A tryptophan on a helix, next to a stretch of strand, marks this site on the putative pre-16S rRNA nuclease of a Gammaproteobacteria bacterium.

Target sequence: MGAMSFDFGMSHIGVATIELTTSSVQPTTTIKAKKGRPSIEQLDLLLNTWKPTQLIVGLPLNMDDSESPMSKASRKFGKFLERRFSLPVHFVDERLTTIESKSRTSNAHSDHAIAACAIGESWLHELCVDKDRGGRDS

Starting minibinder, 69 residues: SLSPEEVRRLRVKFEEVAPEAVALVRRGEIAEAARIMARALEEHPSEASIRFFAQVQQRVVQALDERDQ

Predicted starting complex, target first:
């Protein structure tokens, strides 16, 4: 049982798998998009393989908290996922992710899946904070 | 955290599933490819198996990309 997180892009969408029982996040793959429209066959393959119970989409907001063109497209992608797969979709502010840009000069083709990992890790952190509302160590 | 025996078992499972899933997607049998990969994941639900099956997933996605080109 797990979740999947997505780093939406107009040409590529990064995907990570979240294992809820171990609180671990793994890069999974990058799927193709054309002008922001994801490959349906690749999405179906992915979701029918991993069978997540909930989905997480990153929101690349502007630094002044306003919506960017990419954050608006990410919201549209999230609505599409919700409608097609009938799964809850959660949005995570990408400005709050823990990913460091120190590997910015590297052009590894897994960069999108790594960004999806950071999104998934940020979502897990939000869950941990909610559970520890009473001040518990973790 | 991977034992040598666990790595060996996952490698064997990976070698069984990956070629079959790739062949299935190349024939247009996307649902069946997903089914055999999902079954293998259910049989081996460790963090290590997730890492190996992410590699399988990437190869299967690549086969779909090649078909569309």
């Amino acid at each position: 049982m797990g979740a999947m997180s997505f780093d939406f892009g107009m040409s590529h969408i990064g995907v990570a798998t979240i294992e809820l029982t171990t609180s671990s996040v793994q890069p999974t793959t990058t799927i193709k998009a054309k002008k922001g429209r994801p490959s349906i066959e690749q999405l179906d393959l992915l979701l029918n393989t991993w069978k997540p119970t909930q989905l997480i989409v990153g929101l690349p907001l502007n630094m002044d908290d306003s919506e960017s063109p990419m954050s608006k497209a990410s919201r549209k992608f999230g609505k599409f996922l919700e409608r097609r797969f009938s799964l809850p979709v959660h949005f995570v502010d990408e400005r709050l992710t823990t990913i460091e840009s120190k590997s910015r000069t590297s052009n590894a083709h897994s960069d999108h899946a790594i960004a999806a990992c950071a999104i998934g890790e940020s979502w897990l952190h939000e869950l941990c904070v909610d559970k520890d509302r009473g001040g518990r160590d973790s | 955290s991977l034992s040598p025996e666990e790595v060996r078992r996952l490698r064997v499972k990976f070698e069984e599933v990956a070629p079959e899933a790739v062949a299935l997607v190349r024939r247009g049998e996307i649902a069946e490819a997903a089914r055999i990969m999902a079954r293998a994941l259910e049989e081996h639900p460790s963090e290590a198996s997730i890492r190996f099956f992410a590699q399988v997933q990437q190869r299967v996605v690549q086969a779909l990309d090649e078909r569309d080109q």

The binder's second and third helices both reach that tryptophan, the target's Trp50. All structures and binding effects described here are computed, not measured. Each round mutates the parent, meaning the best design so far, and only a variant that outranks it takes its place.

## Round 1: I30K/E47T

With I30K/E47T, predicted binding is reduced. In the parent, Ile30 rests on the target's Leu45, and Glu47 hydrogen-bonds to the target's Gln26. Either contact could suffer, but the variant cannot be placed reliably enough to tell.

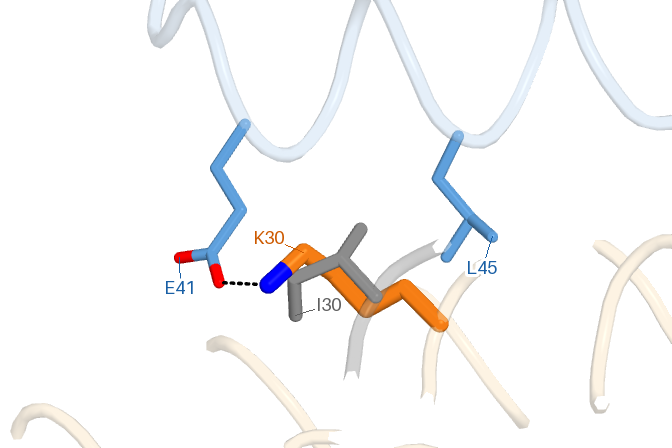
I30K, with the old side chain in gray, the new one in orange, and target Glu41 and Leu45 in blue. Each close-up shows one of several predicted models, with close polar atoms joined by dashes; the discussion ignores those that don't recur across predictions.

## Round 2: M37Y/A38T

M37Y/A38T is predicted to be strongly deleterious. Both original helix 2 residues lie against the target's Thr49. Two bulkier side chains may crowd it, though no dependable model of the complex emerges.

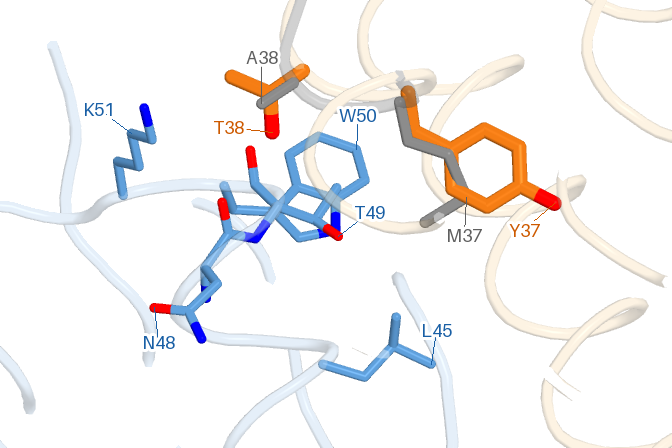
M37Y/A38T laid onto the parent's pose, near target Asn48, Thr49 and Trp50.

## Round 3: A34R/I50V

The modelled interaction gets much weaker with A34R/I50V. The parent's Ala34 contacts target Leu45 and Asn48, while its Ile50 contacts target Glu19, Gln26 and Trp50. The variant's placement is uncertain, and neither mutation can be singled out.

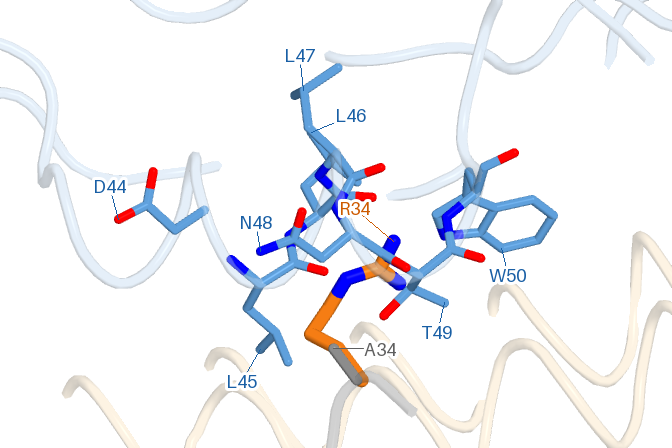
A34R laid onto the parent's pose, near target Leu45 and Asn48.

## Round 4: A38R

A38R leaves predicted binding essentially unchanged. The arginine keeps alanine's contact with target Thr49, reaches target Lys51, and hydrogen-bonds to the backbone of target Thr49 and Trp50. Meanwhile, binder Gln57 loses its packing against Trp50. Extra contacts need not bring a net gain, and Ala38 stays.

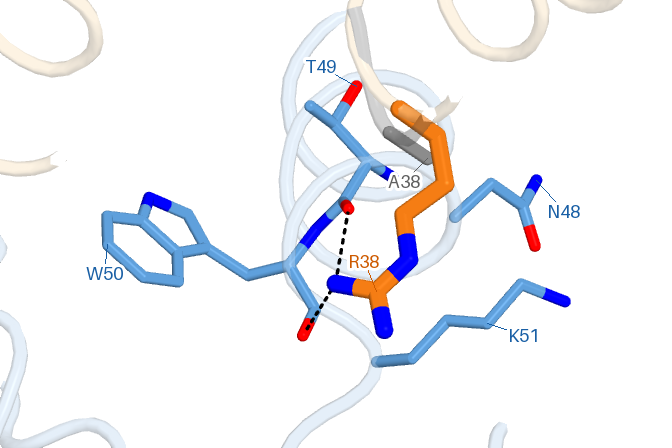
A38R beside target Thr49, Trp50 and Lys51.

## Round 5: A34H

The predicted effect of A34H is strongly negative. The binder's alanine fits against target Leu45 and Asn48, whereas histidine yields no trustworthy pose. There is probably too little room for a ring.

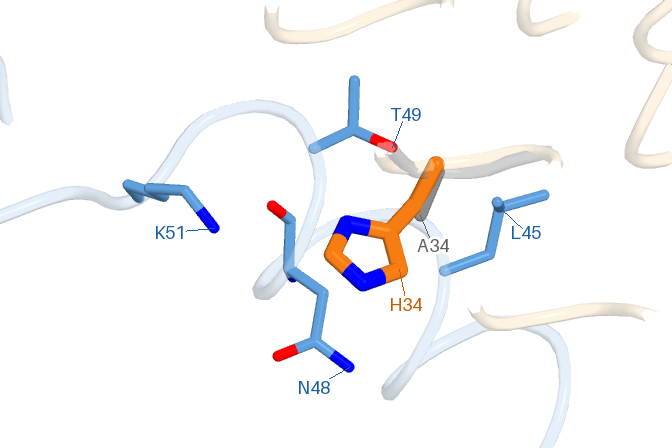
A34H beside target Leu45 and Asn48.

## Round 6: I30N/A34H

I30N/A34H sharply reduces predicted binding. Both mutations replace residues that touch the target's Leu45, and the complex is left poorly defined. Since A34H does comparable damage alone, this says little about asparagine at binder position 30.

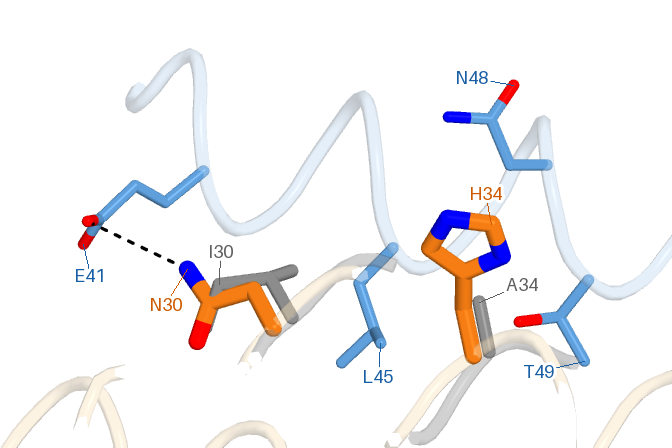
I30N/A34H near target Glu41, Leu45 and Asn48.

## Round 7: A33P/E47F

A33P/E47F makes the modelled interaction far weaker. In the parent, Ala33 only grazes target Leu45, and Glu47 hydrogen-bonds to target Gln26. Proline may distort helix 2, and a phenylalanine side chain cannot form that bond, but without a reliable structure the cause stays open.

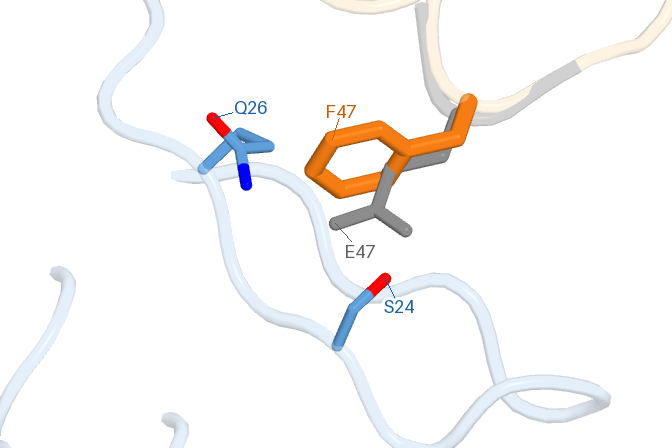
E47F near target Ser24 and Gln26.

## Round 8: R51N/V61L

R51N/V61L is predicted to be neutral. Binder position 51 loses its contact with target Gln26, while Leu61 keeps valine's partner, target Gln42, adds a backbone hydrogen bond there, and reaches target Thr29 and Leu45. Elsewhere, contacts with target Thr49 appear, and binder Asp65 loses its hydrogen bond to Gln42. Gains and losses may cancel, and the parent stands.

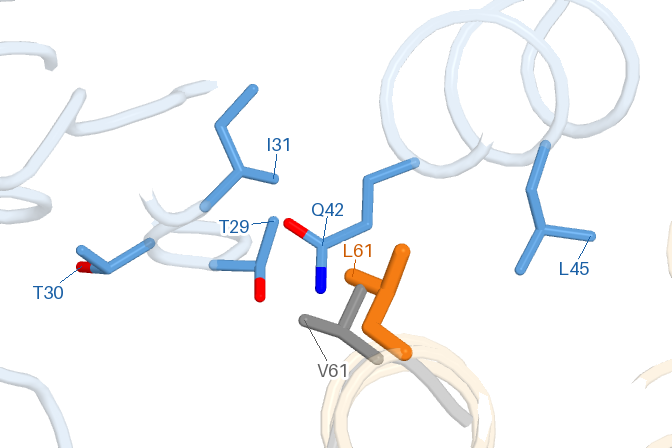
V61L among target Thr29, Gln42 and Leu45.

## Round 9: I30W/D68L

Predicted binding is greatly reduced by I30W/D68L. A large ring replaces the isoleucine on target Leu45, and leucine removes a negative charge near target Glu41. No convincing pose remains to show which change matters.

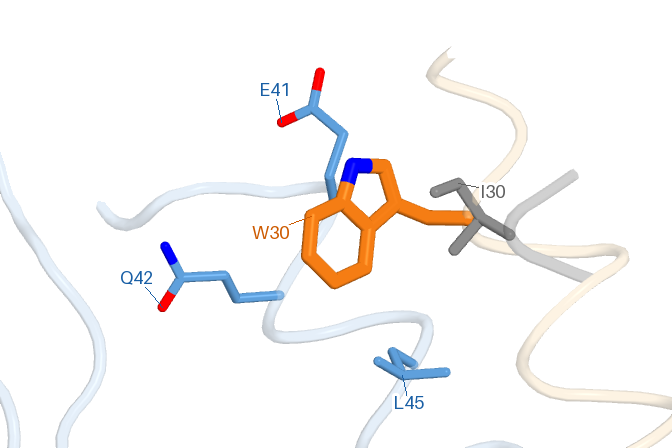
I30W near target Glu41, Gln42 and Leu45.

## Round 10: L64N

L64N has a strongly negative predicted effect. The parent's Leu64 lies across target Glu41 and Gln42, polar residues whose carbon stems offer a nonpolar surface. The shorter, polar asparagine probably covers them poorly, although its own contacts cannot be established.

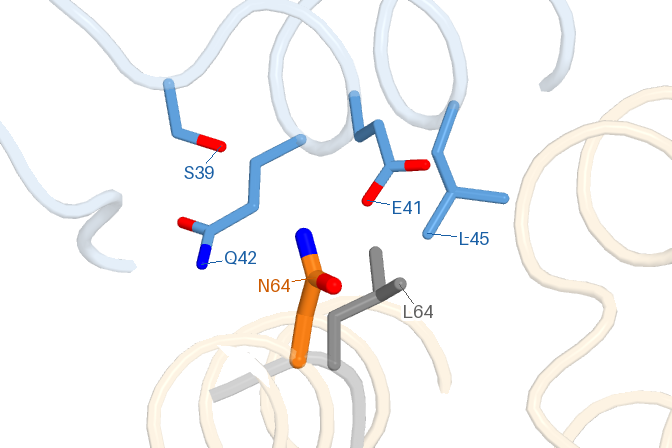
L64N laid onto the parent's pose, near target Glu41 and Gln42.

## Round 11: D68L

On its own, D68L is predicted to be highly deleterious. Binder Asp68 sits near the like-charged target Glu41, so removing it might seem helpful, yet the variant has no well-defined binding mode. The contacts do not explain this. D68L could, however, account for the loss in round 9.

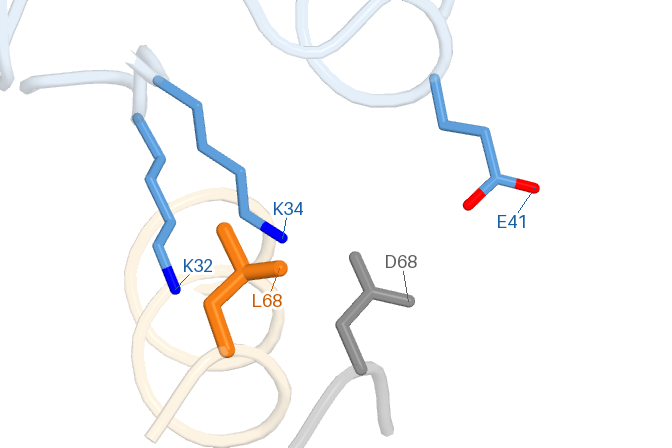
D68L laid onto the parent's pose, near target Lys32, Lys34 and Glu41.

## Round 12: A38I/E47Q

With A38I/E47Q, the modelled interaction gets much weaker. The parent's Ala38 touches target Thr49, and its Glu47 bonds to target Gln26. Isoleucine branches close to the backbone and may fit worse than the flexible arginine of round 4, but the pose is unresolved and neither mutation is isolated.

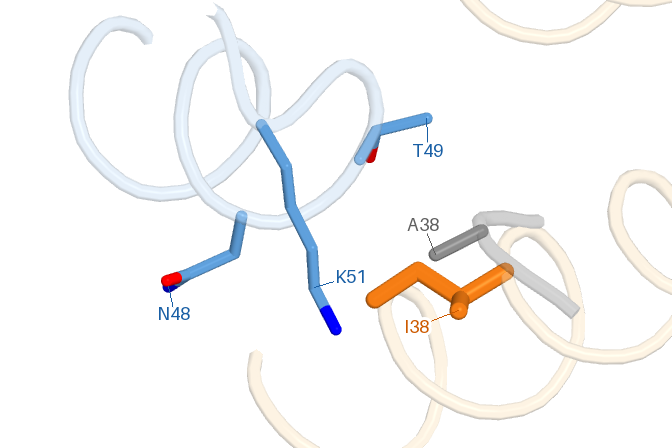
A38I near target Asn48, Thr49 and Lys51.

## Round 13: I50R

I50R greatly improves predicted binding. Like isoleucine, this helix 3 arginine lies against target Glu19 and Trp50, but it adds a salt bridge to Glu19 and a backbone hydrogen bond with target Gln26. Its long stem and charged tip appear to suit an aromatic ring beside an acid. Binder Gln57 stops packing against Trp50, but the variant becomes the parent.

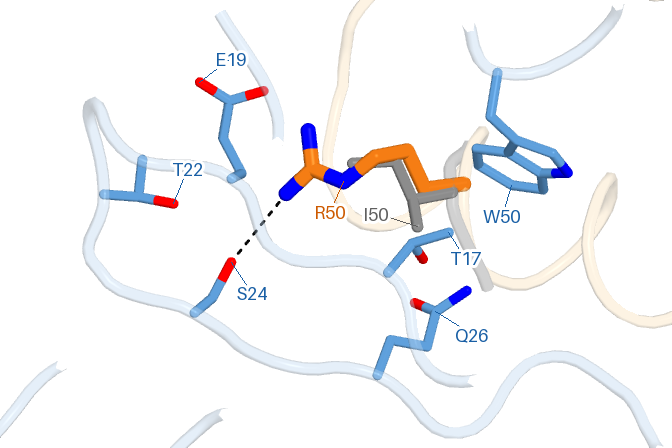
I50R among target Glu19, Gln26 and Trp50.

## Round 14: I30F

The predicted effect of I30F is negative. In the new parent, Ile30 touches both Glu41 and Leu45 of the target, but phenylalanine keeps only Glu41. Binder Ala34 also loses Leu45, suggesting that the ring disturbs the seating of helix 2.

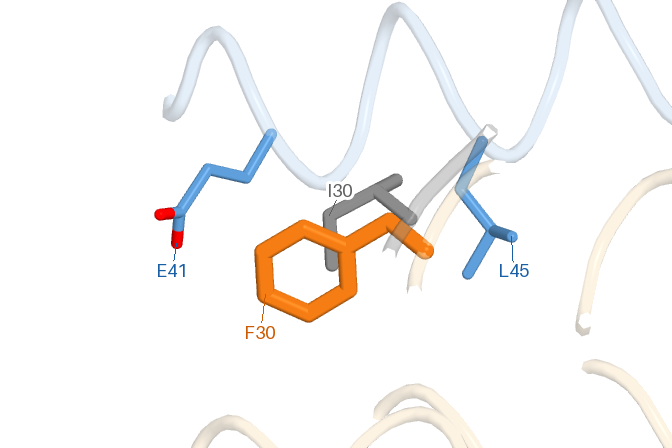
I30F beside target Glu41 and Leu45.

## Round 15: Q57T/L64I

Q57T/L64I makes the modelled interaction stronger. Threonine gives up glutamine's contact with target Leu46 but retains target Thr28, Thr29 and the hydrogen bond to Trp50, perhaps with less flexibility to lose on binding. Ile64 touches target Glu41 and Gln42, where this parent's leucine touches only Gln42, and binder Val61 gains a backbone hydrogen bond with Gln42. Both mutations are carried forward, their separate shares unknown.

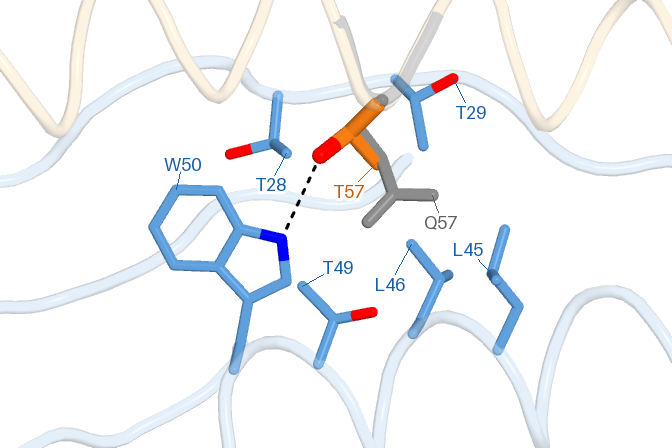
Q57T among target Thr28, Thr29, Leu46 and Trp50.

## Round 16: I30T/F53M

I30T/F53M is predicted to be beneficial. The binder's Thr30 preserves isoleucine's packing against target Glu41 and Leu45 and adds a hydrogen bond to Glu41. Met53 touches target Thr49 and Trp50, just as phenylalanine does. The new bond is a plausible cause, but methionine may also fit better. Both join the parent.

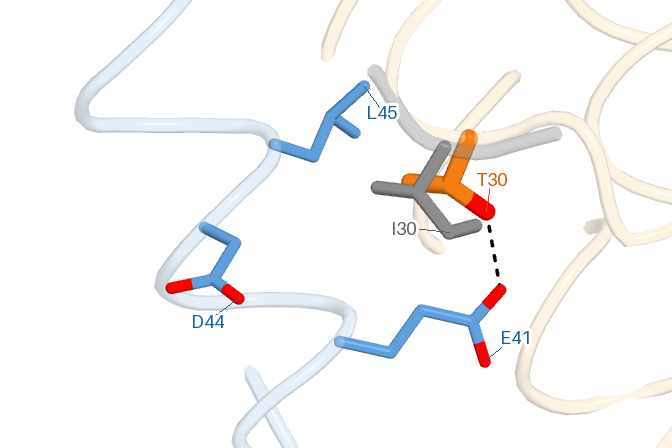
I30T beside target Glu41, Asp44 and Leu45.

## Round 17: Q58A/I64L

Predicted binding is about the same with Q58A/I64L. Binder position 58 only brushes the target in either form. Leucine keeps isoleucine's contacts with target Glu41 and Gln42, although binder Val61 loses its hold on Gln42. Either isomer seems acceptable at position 64, and the parent is retained.

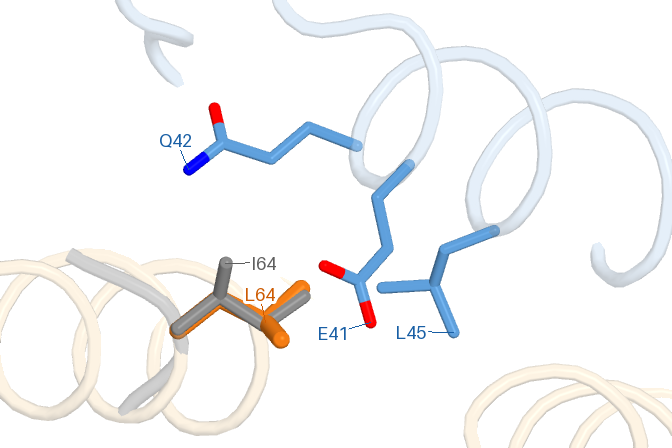
I64L beside target Glu41 and Gln42.

## Round 18: E47A

E47A is predicted to be neutral. By now the binder's Glu47 has no persistent contact with the target, and alanine makes none either, which probably explains the result. Glutamate stays.

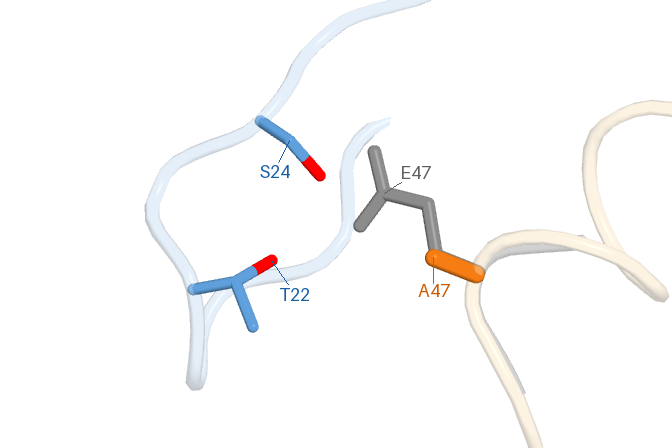
E47A near target Thr22 and Ser24.

## Round 19: L41E/R67F

The modelled interaction gets weaker with L41E/R67F. The binder's Leu41 leans on target Trp50, and its Arg67 forms a salt bridge with target Glu41. Neither replacement holds a lasting contact, so either loss could be responsible.

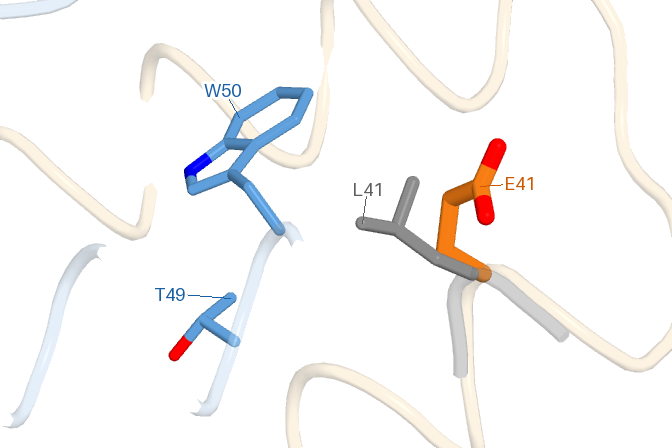
L41E near target Thr49 and Trp50.

## What the predictions favor

The best design is the round 16 variant, which carries I30T/I50R/F53M/Q57T/L64I. Its predicted binding is greatly improved over the start, and its interface is modelled with confidence.

Final sequence: SLSPEEVRRLRVKFEEVAPEAVALVRRGETAEAARIMARALEEHPSEASRRFMAQVTQRVVQAIDERDQ

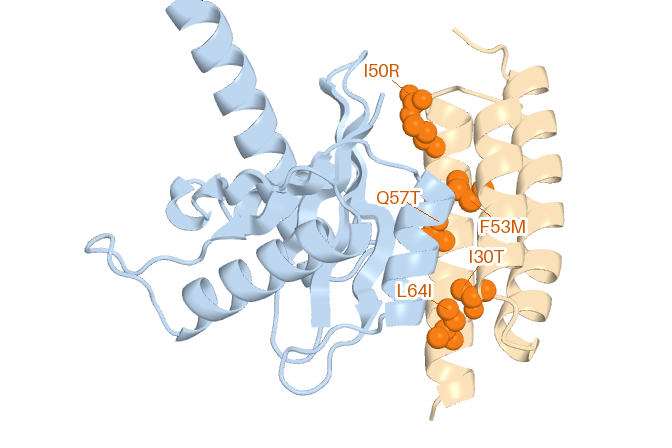
The whole final complex, with the target in pale blue, the binder in pale orange, and side chains that differ from the start as orange spheres.

The clearest preference is for arginine at binder position 50, pairing with target Glu19 while lying against target Trp50. Around that tryptophan, the best model places nonpolar binder residues Leu41, Met53 and Ala54, plus a hydrogen-bonding Thr57.

Along the target's helix, the predictions favor a small residue at binder position 34 and a compact one, such as threonine, at 30. Met37 and Ala38 cover target Thr49, with arginine tolerated at 38. Near target Glu41 and Gln42, the favored binder has leucine or isoleucine at 64 and retains Val61, Asp65 and Arg67. Binder positions 47 and 58 appear to contribute little in the final design.

The predictions argue against histidine at binder position 34, phenylalanine at 30, asparagine at 64 and leucine at 68. Proline in helix 2, an aromatic ring at 37, branching near the backbone at 38, and the loss of Leu41 or Arg67 also look unfavorable, though that evidence comes only from paired mutations.